# Side-chain replacements in a minibinder against a Sulfolobaceae SHSP domain

The target is an SHSP domain-containing protein from Sulfolobaceae.

Target sequence: MITMPAFKDLYEMIRQLMDEEEEEIENTINEAEKEIEGMIPLYTRYEEGGSLYYIIDVPFINYSTVYVKIEKNHLDFSCQDKKQRKYTLRIKIPEKYQNYDVKVINRKGFVKIVLSKT

Starting binder: DLKEALEILLQIERWFKALVRSGSITFRTVVLLRYIYSRVGVRALRELDEKGEEERYEEVRRRIYELWNQINEVLRRLRQ

Structure prediction before any mutation:
Amino acid sequence: MITMPAFKDLYEMIRQLMDEEEEEIENTINEAEKEIEGMIPLYTRYEEGGSLYYIIDVPFINYSTVYVKIEKNHLDFSCQDKKQRKYTLRIKIPEKYQNYDVKVINRKGFVKIVLSKT
Amino acid sequence: DLKEALEILLQIERWFKALVRSGSITFRTVVLLRYIYSRVGVRALRELDEKGEEERYEEVRRRIYELWNQINEVLRRLRQ
Repeated sequence: MITMPAFKDLYEMIRQLMDEEEEEIENTINEAEKEIEGMIPLYTRYEEGGSLYYIIDVPFINYSTVYVKIEKNHLDFSCQDKKQRKYTLRIKIPEKYQNYDVKVINRKGFVKIVLSKT
Repeated sequence: DLKEALEILLQIERWFKALVRSGSITFRTVVLLRYIYSRVGVRALRELDEKGEEERYEEVRRRIYELWNQINEVLRRLRQ
């Protein structure tokens, strides 16, 4: 389980993330260079009990427009809000999760994506 | 906790604005700042949701997205 520690100092948080999540940060930078369409939503990820979780926040989301696909080591997310503005997110995921089951759970203003074995 | 998350969001806002003001801004630094801002922002919103503070939740989300959009606009300009 990855627990978010209490960070009282931004510099301490940066140092810890650079040490512990170097590959994810580098992947995030590489994907950011390729961003071309739509707005980017707030999101976070965490691992718990062998599963990978993504929490994606979209103001005034239209849940009927939510699209999630995992293909070639990437998670592709898209949706629209109630004013039909498009949000997109493309994240590189670890290879071990490529063939995991994908569940999409809609919550009040959030979309929860769960990658789990079986 | 919520208070710590909100304080970190304020520190990120100050850091971002200082970087823009100084002209010492790079694509990698802004993406790193965005990555952190997103994680802490979602954490703050989740804590507000868990406490049932719906009005404050929407107010904080609005403020978070205000800066979020500025960060993304800077990234668009740096990408070109």

The effect of each replacement is inferred from a prediction of the complex, so structures and outcomes alike are computed rather than measured.

## Binder helix 3

Step 1 changes Arg79 to Ala near the end of binder helix 3, and is predicted to impair binding severely relative to the starting design. The arginine forms a salt bridge with target Glu35, hydrogen-bonds to the backbone of target Ala32 and rests against target Glu33. Alanine keeps no lasting contact, probably because it lacks both reach and charge. The starting design remains the incumbent, the best design so far.

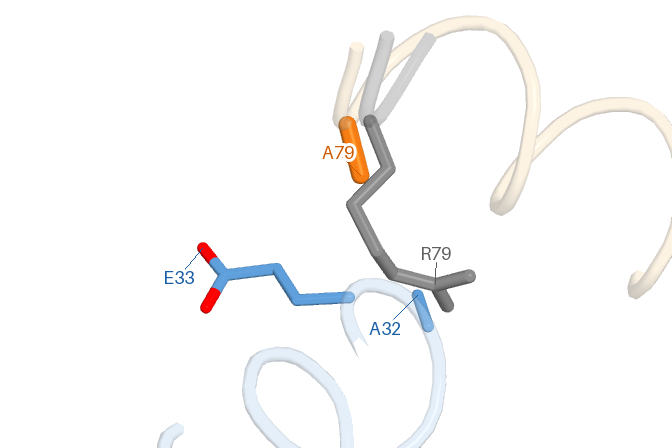
Arg79 to Ala near target Ala32 and Glu33, with the old binder laid onto the new pose, the old side chain gray, the new one orange and target residues blue. Only one of the repeated predictions is pictured each time, with dashes for its possible hydrogen bonds; the text counts only contacts that most of the models share.

Step 2, Arg61 to Tyr in helix 3, is expected to hurt. Both side chains lie against target Pro59, but only arginine forms a salt bridge with target Asp57. Binder Tyr57 also loses its hydrogen bond to that aspartate. A neutral ring appears to be a poor substitute for a positive charge here.

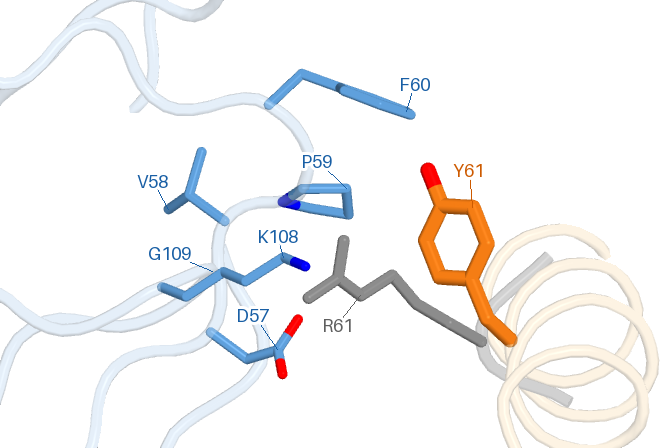
Arg61 to Tyr beside target Asp57, Pro59 and Gly109.

Step 3 changes Tyr65 to Trp, a turn further along, and leaves predicted binding about the same. Tyrosine hydrogen-bonds to the target backbone at Leu42 and Asp57 and packs against target Leu42 and Pro59. Tryptophan extends that packing to target Pro41 and Tyr87 and bonds to the Asp57 side chain instead, while binder Tyr57 loses its own bond there. Gains and losses may cancel, and Tyr65 stays.

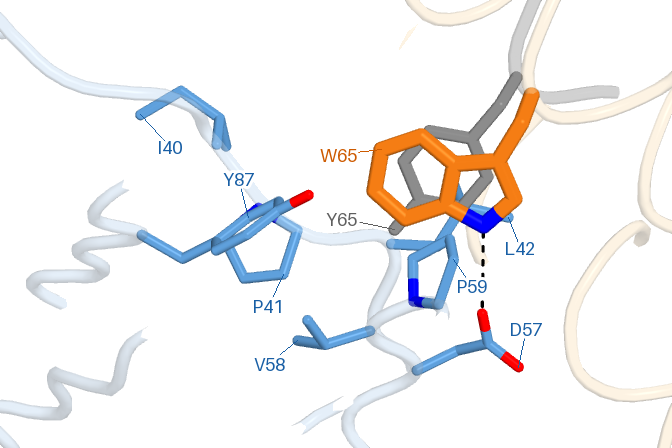
Tyr65 to Trp among target Pro41, Leu42, Asp57, Pro59 and Tyr87.

In step 4, Glu54 to Leu at the start of helix 3 is predicted to impair binding. Glutamate pairs with target Lys108, whereas leucine finds no stable partner. Farther away, binder Gln11 loses its hold on target Leu10. The missing salt bridge is the simplest explanation, and the incumbent keeps Glu54.

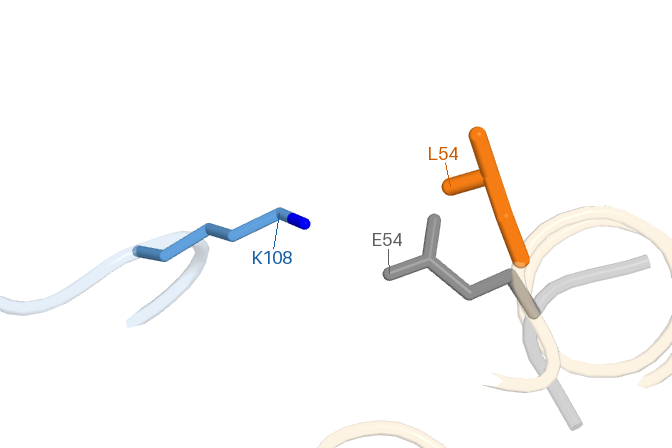
Glu54 to Leu next to target Lys108.

## Binder helix 2

Step 5, Arg43 to Tyr in helix 2, is expected to help. The arginine lies against Met4 in the target's N-terminal loop, while the tyrosine has no persistent target contact in this model. Elsewhere, binder Tyr65 takes over from binder Tyr57 in bonding to the side chain of target Asp57. These contacts do not readily explain the gain. Tyr43 is carried forward in the new incumbent.

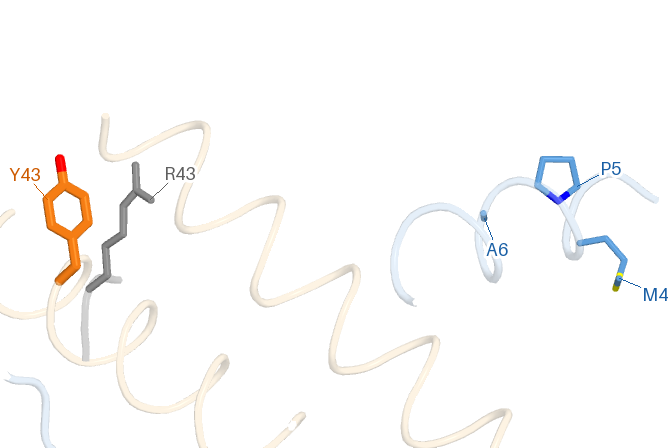
Arg43 to Tyr near target Met4, Pro5 and Ala6.

Step 6 changes Tyr35 to Arg in the middle of helix 2, a replacement predicted to impair binding. Tyrosine hydrogen-bonds to Glu21 and sits against Ile25 and Thr28 on the target's helical surface. Arginine trades these for a salt bridge with target Glu20, and comes close to target Arg45. Binder Arg39 also loses its pairing with target Glu21. Lost packing and like-charge repulsion plausibly outweigh the new bridge.

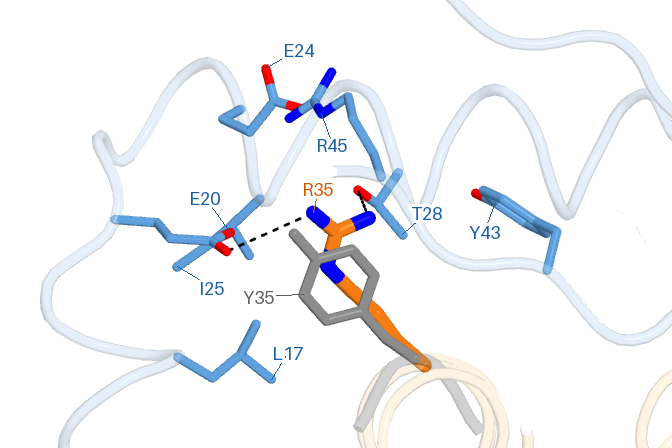
Tyr35 to Arg among target Glu20, Ile25, Thr28 and Arg45.

In step 7, the neighboring replacement Arg34 to Ala is expected to hurt badly. The salt bridge to target Glu35 disappears, and alanine makes no lasting contact in its place. Binder Arg79 loses its bridge to the same glutamate, which suggests that these arginines work together to hold that part of the target between helices 2 and 3.

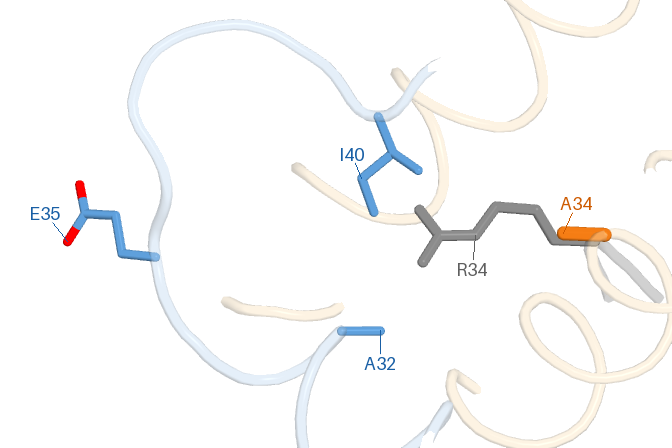
Arg34 to Ala near target Ala32, Glu35 and Ile40.

## Around target Asp57 and Glu35

Step 8, Ile64 to Arg in helix 3, is predicted to impair binding sharply. Isoleucine rests on target Leu42. Arginine still touches it and adds a salt bridge with target Asp57, and binder Asp49 gains bridges to target Arg107 and Lys108. However, binder Val42 comes away from target Leu42 and Tyr43, and binder Arg46 from target Phe110. Extra charge pairs apparently cannot make up for disturbing this hydrophobic patch.

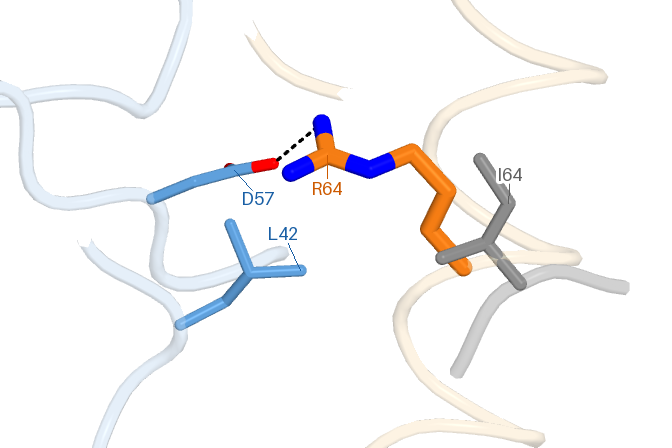
Ile64 to Arg beside target Leu42 and Asp57.

Step 9 changes Phe27 to Ile near the start of helix 2, and is expected to hurt. The ring covers target Ala32 and Glu33, while the shorter, branched isoleucine meets target Ile29 instead. The links from binder Arg34 to target Glu35 and from binder Tyr35 to target Glu21 are also lost. Phenylalanine may therefore help align helix 2 with its polar partners.

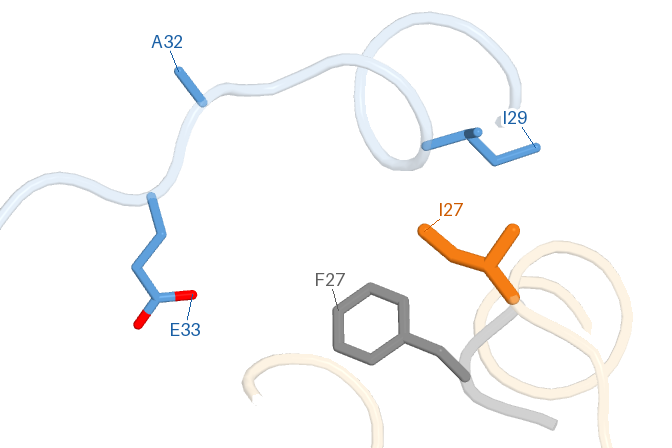
Phe27 to Ile near target Ile29, Ala32 and Glu33.

In step 10, Arg61 to Asn in helix 3 is predicted to impair binding greatly. In the incumbent, the arginine pairs with target Asp57, touches target Pro59 and hydrogen-bonds to the backbone of target Gly109. Asparagine keeps the proline contact, but offers the aspartate only a neutral hydrogen bond and misses the glycine. Together with the tyrosine result, this points to a need for a long, positive side chain.

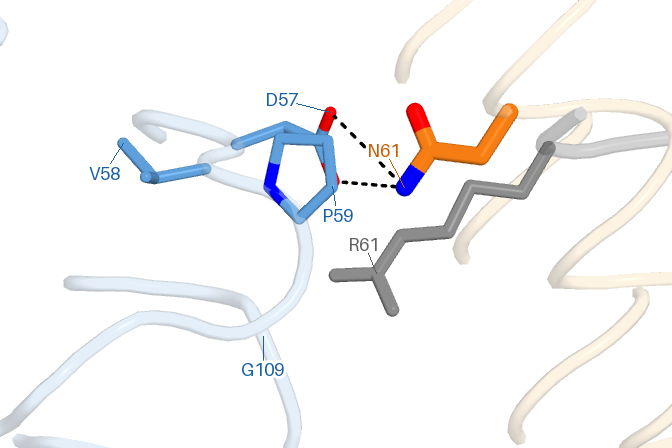
Arg61 to Asn beside target Asp57, Val58, Pro59 and Gly109.

Step 11, Arg34 to His in helix 2, is expected to hurt a great deal. Histidine only grazes target Ile40 and does not replace the salt bridge with target Glu35. As with alanine, binder Arg79 loses its bridge too. Histidine is shorter than arginine and mostly neutral, which probably leaves it unable to hold the glutamate.

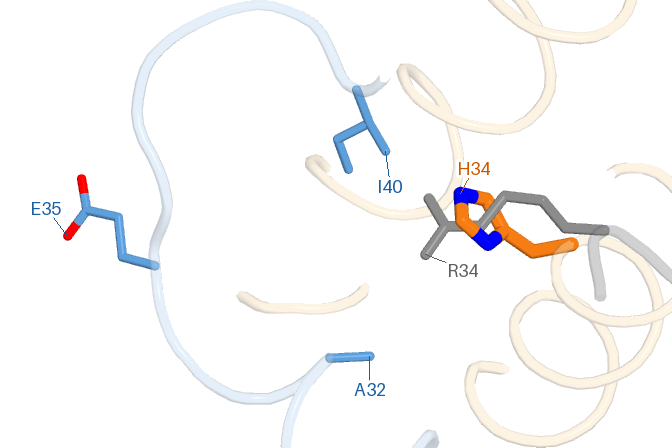
Arg34 to His near target Ala32, Glu35 and Ile40.

Step 12 changes Tyr65 to Phe in helix 3, and is predicted to impair binding severely. The ring still lies against target Leu42 and Pro59, but without the hydroxyl it cannot hydrogen-bond to the backbone or side chain of target Asp57. Tryptophan, which is tolerated here, does bond to that residue, so the position seems to need a hydrogen-bond donor as well as a ring.

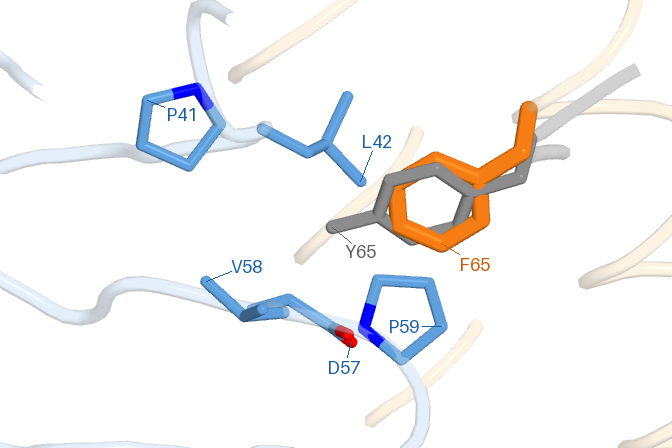
Tyr65 to Phe among target Pro41, Leu42, Asp57 and Pro59.

## The target's helical surface

In step 13, Ile36 to Val in helix 2 is expected to make little difference. Isoleucine touches target Ile14 and Leu17, and valine touches nearby target Met13. Either branched side chain seems to suit this nonpolar surface, and the incumbent retains Ile36.

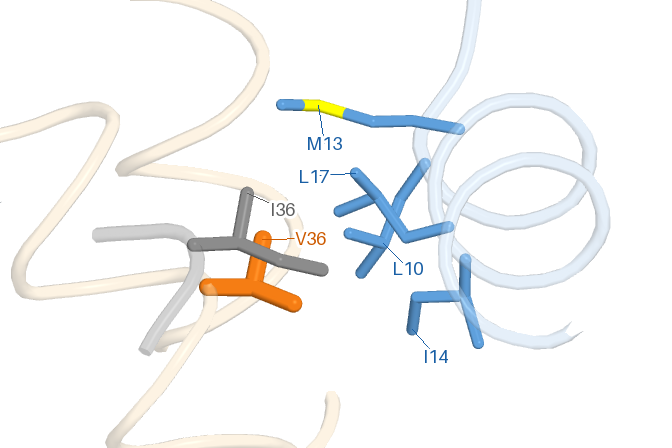
Ile36 to Val among target Leu10, Met13, Ile14 and Leu17.

Step 14, Arg79 to Tyr at the end of helix 3, is predicted to impair binding heavily. Tyrosine spreads over target Ile29, Ala32 and Glu33 and hydrogen-bonds to the last of these. It gives up arginine's bridge to target Glu35 and bond to the Ala32 backbone, while binder Arg28 parts from target Glu26. Since neither alanine nor a large ring substitutes, arginine's charge and bonding pattern probably matter more than bulk.

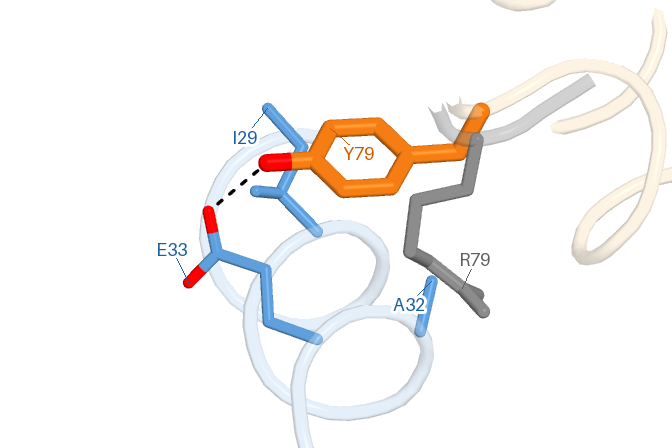
Arg79 to Tyr near target Ile29, Ala32 and Glu33, with the old binder superposed on the new pose.

Step 15 changes Trp15 to Ile in helix 1, which is expected to hurt. Tryptophan lies against target Leu10, whereas isoleucine only brushes it. Binder Ile36 picks up a contact with that leucine, but this apparently does not replace the cover given by the broad indole ring.

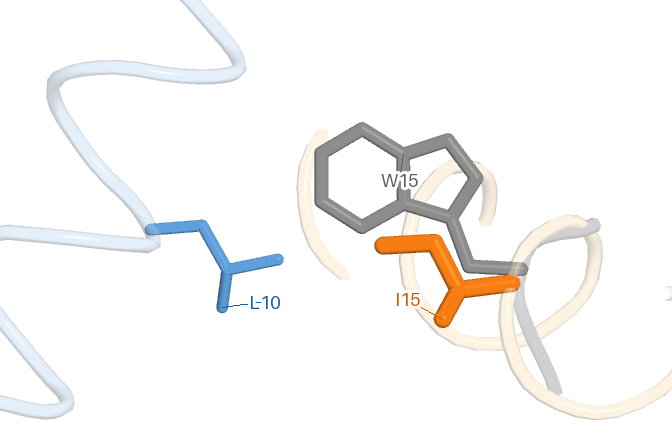
Trp15 to Ile beside target Leu10, with the old binder superposed on the new pose.

## Around target Leu42 and Tyr43

In step 16, Trp68 to Phe in helix 3 is predicted to improve binding. Phenylalanine keeps the packing against target Ile40, Pro41 and Leu42 but gives up the hydrogen bond to the Ile40 backbone. Binder Asn72 now reaches target Ile40, and binder Gln11 and Arg46 gain contacts with target Asp9 and Ile2 respectively, although binder Tyr65 loses its bond to the side chain of target Asp57. The smaller ring may let the surfaces settle together more easily. Phe68 joins Tyr43 in the incumbent.

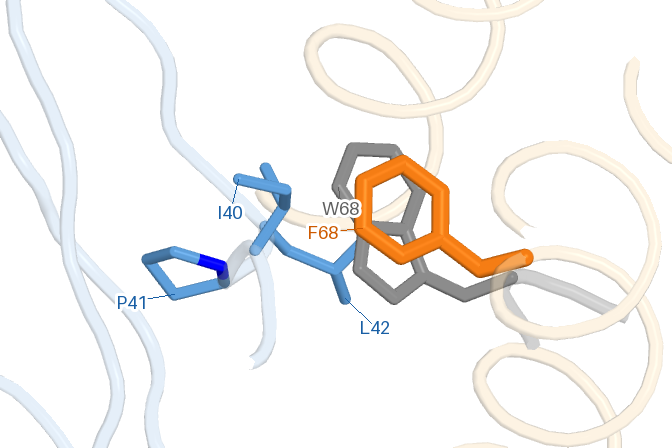
Trp68 to Phe beside target Ile40, Pro41 and Leu42.

Step 17, Gly41 to Ser in helix 2, is expected to hurt. Glycine has no regular target contact, and serine adds one with target Leu42. Meanwhile, binder Glu54 loses its bridge to target Lys108, and binder Gln11 leaves target Asp9. Even a small polar side chain may crowd this nonpolar spot enough to shift other contacts, and Gly41 stays.

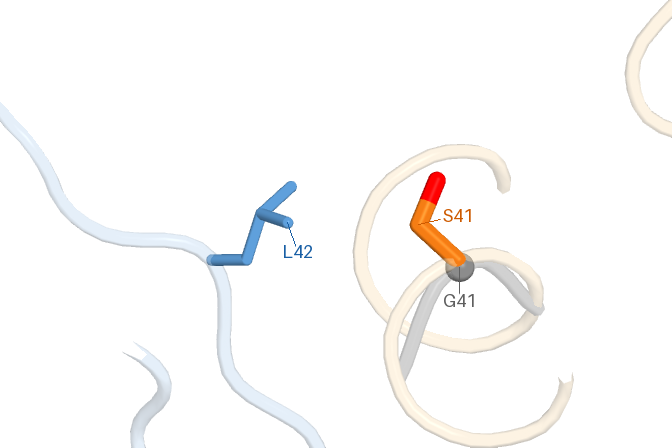
Gly41 to Ser next to target Leu42.

Step 18 tries Tyr35 to Arg in helix 2 on the current incumbent, and is predicted to impair binding. Arginine again pairs with target Glu20, this time also touching target Leu17, Glu24 and Tyr43 and bonding to the backbone of the last. Tyrosine's hydrogen bond to target Glu21 and packing against target Ile25 and Thr28 are lost. Those losses are common to both attempts, making them a likelier cause than charge repulsion alone.

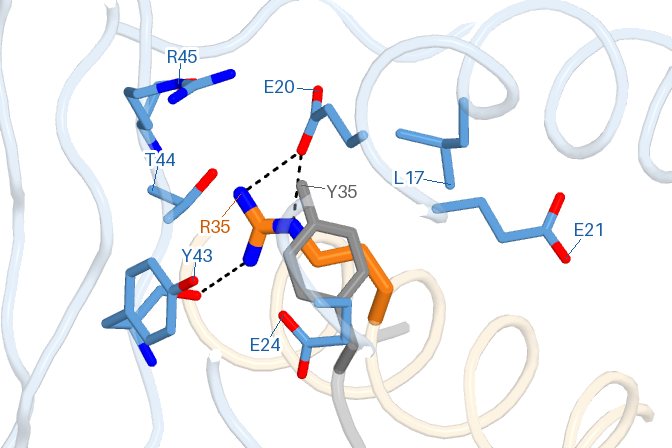
Tyr35 to Arg among target Leu17, Glu20, Glu21, Glu24 and Tyr43.

## The whole interface

The best design overall carries Arg43 to Tyr and Trp68 to Phe, and is predicted to bind better than the starting design. Its interface is modelled with confidence, and in this model binder Tyr43 lies against target Ile2, Thr3 and Met4.

Final binder: DLKEALEILLQIERWFKALVRSGSITFRTVVLLRYIYSRVGVYALRELDEKGEEERYEEVRRRIYELFNQINEVLRRLRQ

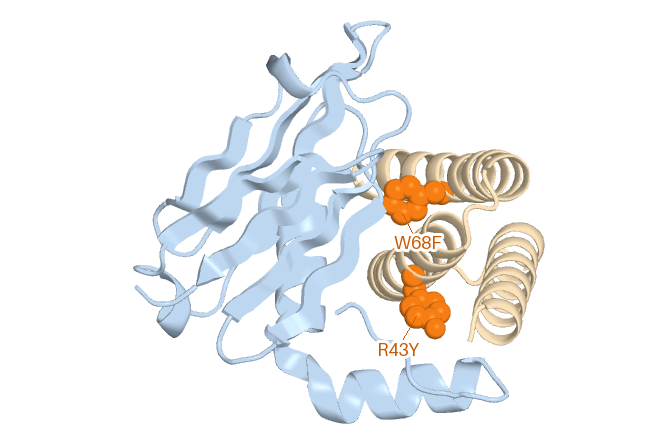
The final complex, with the target pale blue, the binder pale orange and the replaced side chains, Tyr43 and Phe68, as orange spheres.

The predictions favor a binder that meets this target's charges at particular places: Arg34 and Arg79 at target Glu35, Arg61 at target Asp57, and Glu54 at target Lys108. Along the target's helical surface they favor aromatic side chains at binder positions 15, 27 and 35, while position 36 accepts isoleucine or valine.

Around target Leu42, the predicted preference is for nonpolar Ile64, glycine at 41, phenylalanine over tryptophan at 68, and a ring at 65 that can donate a hydrogen bond to target Asp57. Near the target's N-terminus, tyrosine is preferred to arginine at binder position 43.

The predictions argue against neutralizing the salt-bridging residues at 34, 54, 61 and 79, removing the donor at 65, or exchanging the rings at 15 and 27 for isoleucine. They also disfavor arginine at 35 or 64, where a new salt bridge comes at the cost of existing packing.